User: The target is a protein adenylyltransferase from Methanomicrobiaceae.

Target sequence: MEPESAFPDLLKYDKNFEELCRKYKVSEMFIFGSAIRSDFDPEKSDIDIMVSFRKMTPAEHADSYFGLLEELEKYFGCNIDLLEKEAVKNPYLKKNIDESGVMVYASA

Starting minibinder: EEELRRRAEDVIERVRDEEIRRRLRRLFARLFRLGLFRKILAAINFMQYGEYAAREAVRYIREILARD

This is the structural model for those sequences.
Amino acid sequence: MEPESAFPDLLKYDKNFEELCRKYKVSEMFIFGSAIRSDFDPEKSDIDIMVSFRKMTPAEHADSYFGLLEELEKYFGCNIDLLEKEAVKNPYLKKNIDESGVMVYASA
Amino acid sequence: EEELRRRAEDVIERVRDEEIRRRLRRLFARLFRLGLFRKILAAINFMQYGEYAAREAVRYIREILARD
């Protein structure tokens, strides 16, 4: 296994990133896939993100999901593949994220 | 793009409300004609959440299409 990139860990120290996650009521956020590997190329690759939101109404949920997606695309300057933890049905994908994903945000 | 069409069809077919399903088919067809594939993927991923997500996705897609 390659050494982990420091890139995701640096997000924990970015107050703008933290505020973005708080604004959209994110409970947890993980980066996984190619973005945590040393061969990641943001101009050619999507950043794979799994997110959980705090409890909210359906309208708030949609606003948070799509709003967060747009802001993450602006923040990273590349395409974002945004999945919700509660909506991930593929057990192999879920296990891979649990084992190799990097938590970049967790609400208090 | 063939896989994306299949995925869109799969999530739309899960929608029980025929009116919402019909609206989604029309809205997705417009997104495909405009080549807005990233928006299509986002909508598909959101709709995995369930039936109420489909109703909210109609609203979101209309907003996208209004912006051109």

Model: All structures here, and each change's effect on binding, are computed rather than measured.

User: Suppose someone swaps Y52F into the binder. Would that be an upgrade for binding?

Model: No, it is predicted to be a wash. In binder helix 4, Y52 rests on target P58 and hydrogen-bonds to target H61. Phenylalanine lacks the hydroxyl and holds neither contact, so both seem dispensable. The starting design remains the parent sequence, the best so far, on which each candidate builds.

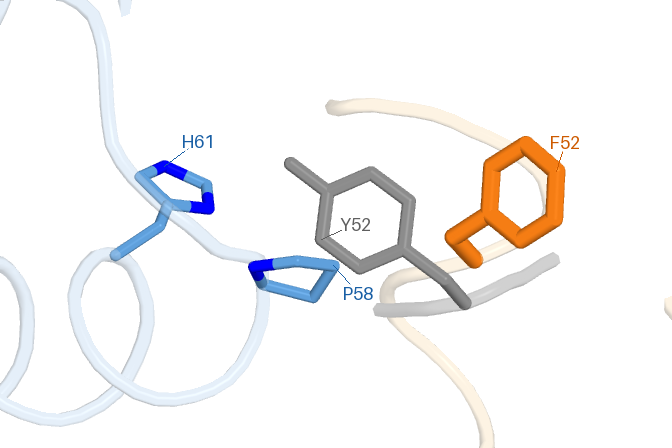
Y52F, with the old side chain gray, the new one orange, and target P58 and H61 blue. In every panel, a dashed line is a polar contact in that particular model; the description keeps to bonds found in a majority of the models.

User: Does the L41K candidate bind more tightly or more loosely than the parent sequence?

Model: More tightly, by prediction. In binder helix 3, L41 only grazes target D81, whereas lysine forms salt bridges with target D46 and D81. Its positive charge probably suits this acidic patch. L41K is carried forward.

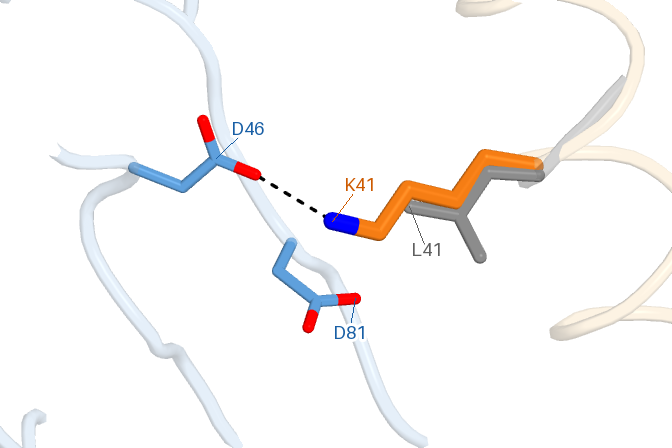
L41K beside target D46 and D81.

User: Is E56W an upgrade?

Model: No, a predicted downgrade. E56, in binder helix 4, lies against target P58 and A62. The tryptophan candidate cannot be placed reliably on the target, so crowding by the large ring is only a guess.

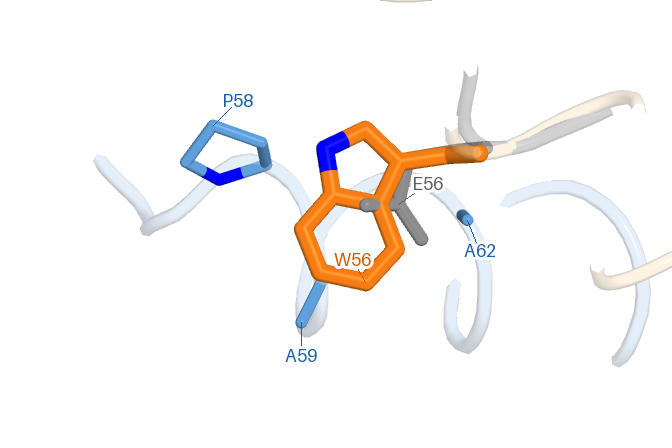
E56W with target P58, A59 and A62.

User: Suppose Y60I goes in. Would binding improve?

Model: Yes, a large predicted upgrade. In binder helix 4, Y60 leans on target F66, while isoleucine meets both F66 and A62. The compact, branched side chain may fit this nonpolar face of the target helix better. Y60I joins the parent sequence.

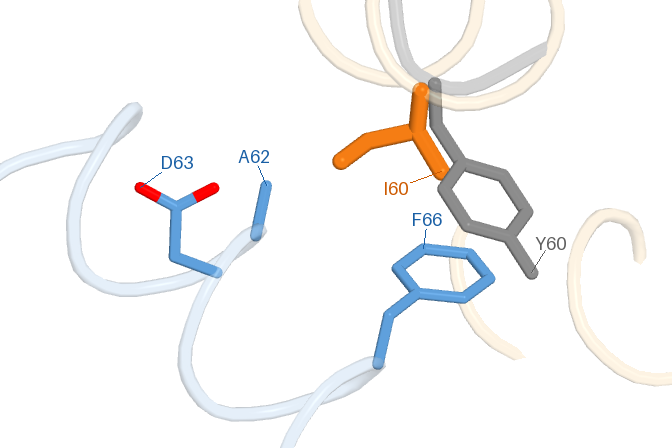
Y60I near target A62, D63 and F66.

User: Does Y52D tighten or loosen binding?

Model: It is predicted to tighten it. Aspartate keeps tyrosine's contact with target P58 but gives up the hydrogen bond to target H61. A short, charged residue may suit this spot better than either ring, though the contacts do not explain the gain. Y52D is kept.

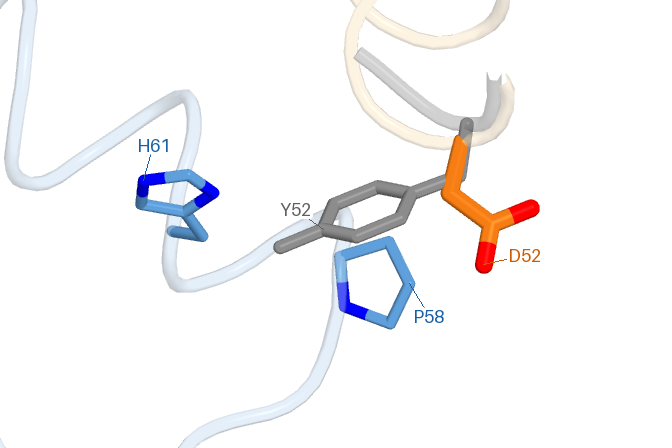
Y52D alongside target P58 and H61.

User: Is F46L+R59P an upgrade?

Model: No, a computed downgrade. F46, in binder helix 3, nestles against target H61, A62, Y65 and F66, and leucine loses H61. In binder helix 4, proline removes R59's salt bridge to target D63 and its hydrogen bond to the backbone of target A59, and may distort the helix. Binder N45 also loses target L83, and binder E56 loses target A62. Neither change can be blamed alone.

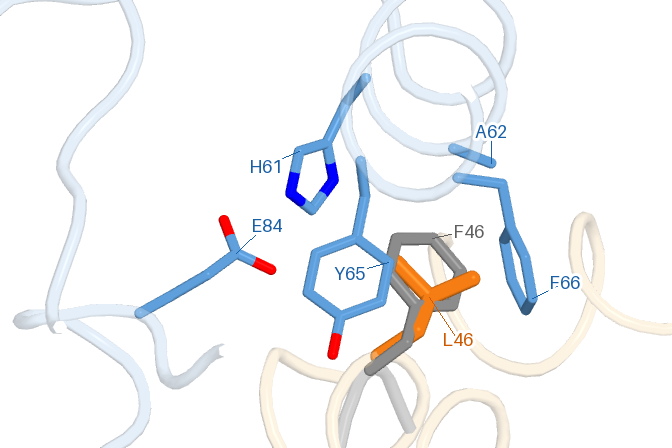
F46L among target H61, A62, Y65 and F66.

User: Suppose someone makes Y49T. Would that help?

Model: No, the prediction is more of a wash. Y49, in binder helix 3, touches target H61, E84, E86 and A87. Threonine keeps all but A87, suggesting the ring is unnecessary. The parent sequence stays as it is.

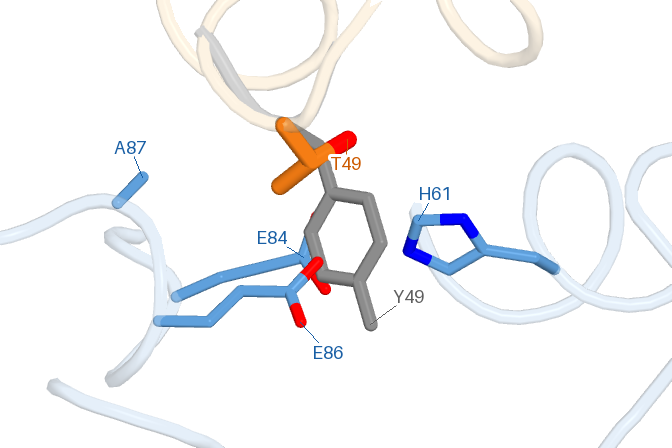
Y49T with target H61, E84, E86 and A87.

User: Does the E56Q candidate bind more tightly or more loosely?

Model: Neither; it is expected to bind about as well. Glutamine covers target P58, A59 and A62 just as glutamate now does, so shape seems to matter more than charge. The binder retains E56.

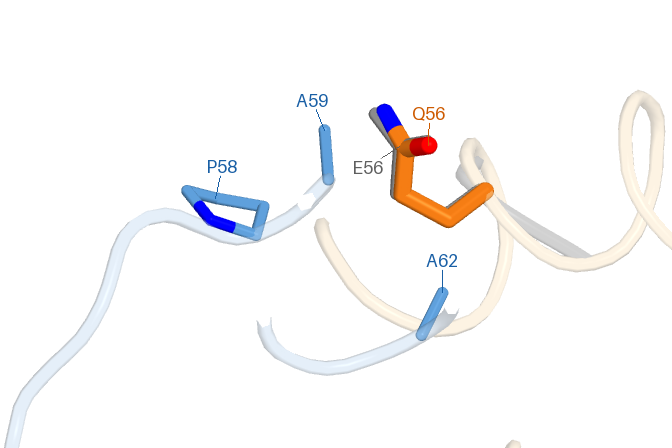
E56Q beside target P58, A59 and A62.

User: Is K41Y+F46N an upgrade?

Model: No, a large predicted downgrade, with no trustworthy model of the complex. Tyrosine lacks the charge that pairs with target D46 and D81, and asparagine puts a small polar group where a ring meets target H61, A62, Y65 and F66. Either loss, or both, could be responsible.

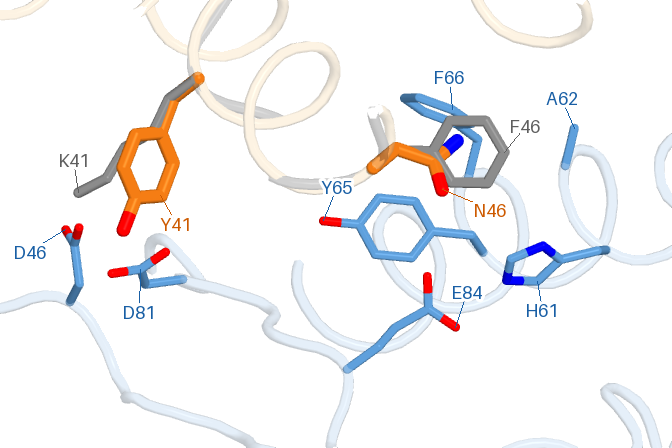
K41Y+F46N laid onto the parent sequence's pose, with target D46, H61, Y65, F66 and D81.

User: Suppose A42L is swapped in. Would that be an upgrade?

Model: No, predicted binding is far worse. A42, in binder helix 3, sits against target F66, while leucine touches target L69 instead. The space by F66 is probably too tight for the larger side chain.

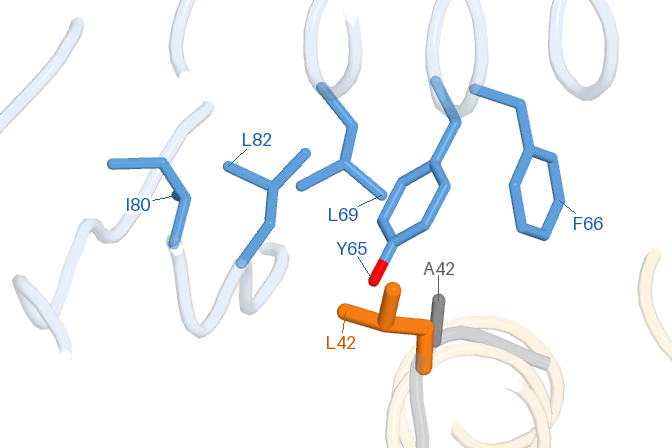
A42L near target Y65, F66 and L69.

User: Is binding tighter or looser with A42L+I60F?

Model: Far looser, as computed. Binder A42 and I60 both touch target F66 in the parent sequence, but with both enlarged, the binder's placement is uncertain. A42L alone already causes a large drop, so this says little about I60F.

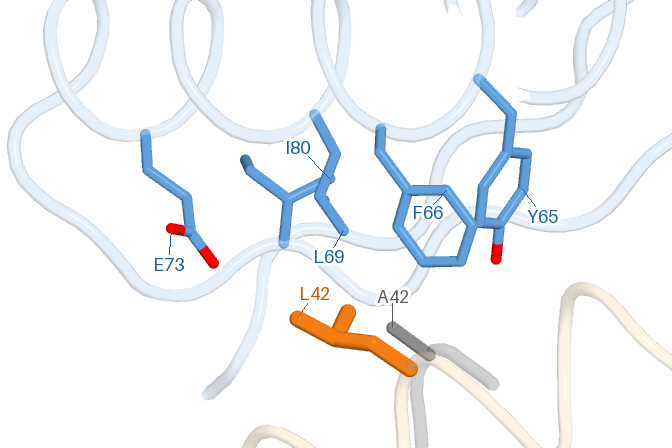
A42L with target Y65, F66, L69, E73 and I80.

User: Is E1S+Y49T an upgrade?

Model: Yes, a predicted upgrade. Binder position 1, in a loop, makes no lasting target contact as either residue. T49 again keeps target H61, E84 and E86 and loses A87. Since Y49T alone makes little difference, E1S may contribute, alone or in combination, but the contacts do not show how. Both changes enter the parent sequence.

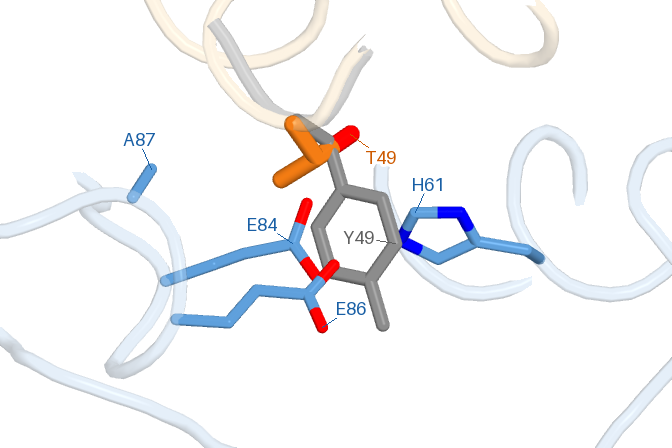
Y49T beside target H61, E84, E86 and A87.

User: Suppose someone introduces A42D+F46R. Would binding benefit?

Model: No, it is a large downgrade in the predictions, and no dependable bound structure emerges. Binder A42 and F46 both lie against the largely nonpolar surface around target F66. Burying charges there is probably costly, though the two effects cannot be separated.

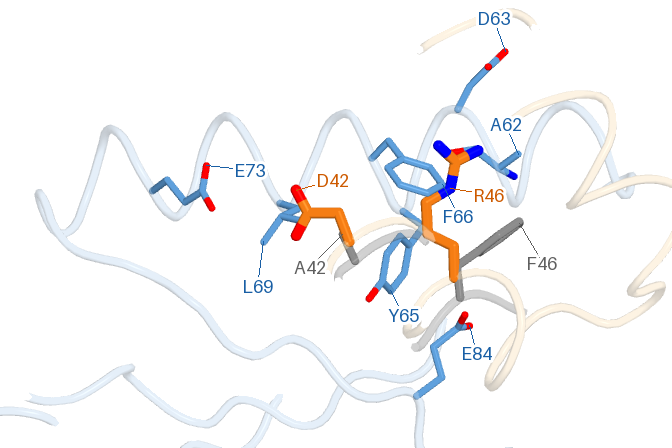
A42D+F46R laid onto the parent sequence's pose, with target A62, Y65, F66 and L69.

User: Does the I60M candidate hold the target more tightly or more loosely?

Model: Neither; modelled binding is about the same. Methionine reaches target A62 and F66 as isoleucine does, although binder A42 loses touch with F66. Another aliphatic side chain seems acceptable here, but the binder keeps I60.

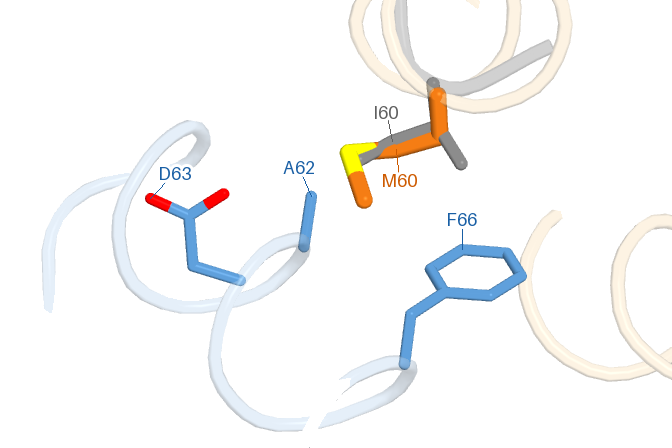
I60M near target A62, D63 and F66.

User: Is A42S an upgrade?

Model: No, more of a predicted sidegrade. Alanine presses on target F66, whereas serine only brushes target Y65, F66 and L69. Its small size probably explains why it is tolerated where leucine is not. Alanine stays.

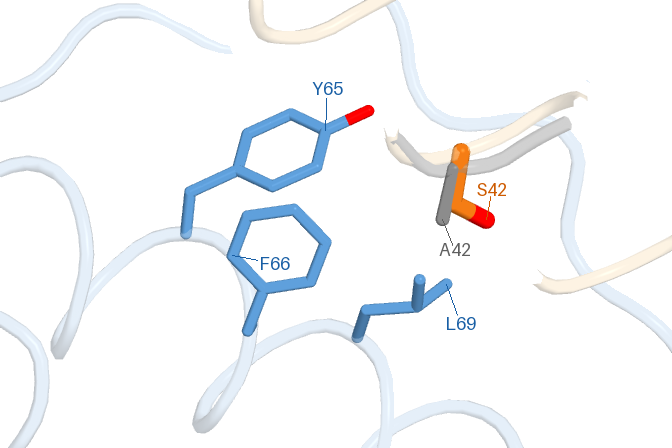
A42S among target Y65, F66 and L69.

User: Suppose the change is E56I. Would that improve binding?

Model: No, a downgrade is expected. Isoleucine keeps target P58 but loses A59 and A62. Binder A42 also parts from target F66, and binder R59 loses its bonds to target A59 and D63. Branching near the backbone may shift the helices in a way that glutamate and glutamine avoid.

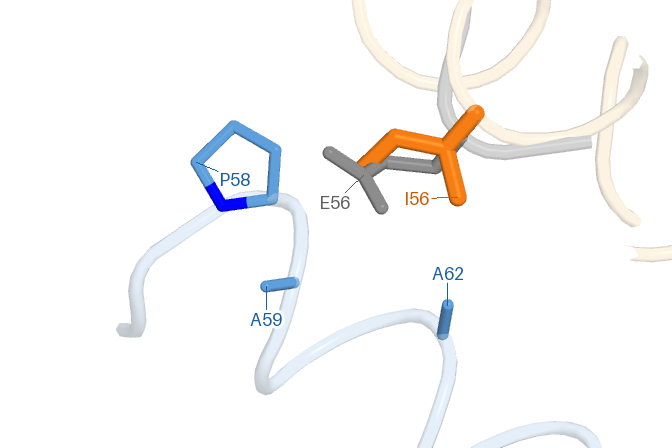
E56I with target P58, A59 and A62.

User: Which candidate ranks highest overall?

Model: The one carrying E1S+L41K+Y49T+Y52D+Y60I. It is predicted to bind far better than the start, with a confidently modelled interface.

Its sequence: SEELRRRAEDVIERVRDEEIRRRLRRLFARLFRLGLFRKIKAAINFMQTGEDAAREAVRIIREILARD

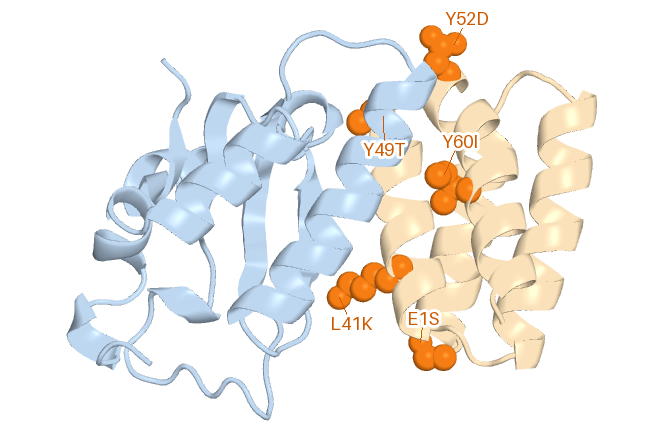
The whole final complex, with the target pale blue, the binder pale orange, and side chains that differ from the start as orange spheres.

User: What does this target want from a binder?

Model: The predictions favor nonpolar packing on the target helix bearing A62, Y65 and F66. On the binder, that means a small residue at 42, phenylalanine at 46, and isoleucine or methionine over tyrosine at 60. Around that core, they favor lysine at 41 facing target D46 and D81, aspartate at 52 beside target P58, and glutamate or glutamine at 56. Position 49 accepts threonine or tyrosine.

Binder R59 pairs with target D63, although the case for it, as for F46, rests on combined changes. Binder R38 hydrogen-bonds to target N79, and binder N45 to target D81 and the L82 backbone, but no candidate tests either position.

The predictions disfavor leucine at binder position 42, tryptophan or isoleucine at 56, and the combinations that replace F46 while putting charge at 42, removing it from 41, or placing proline at 59.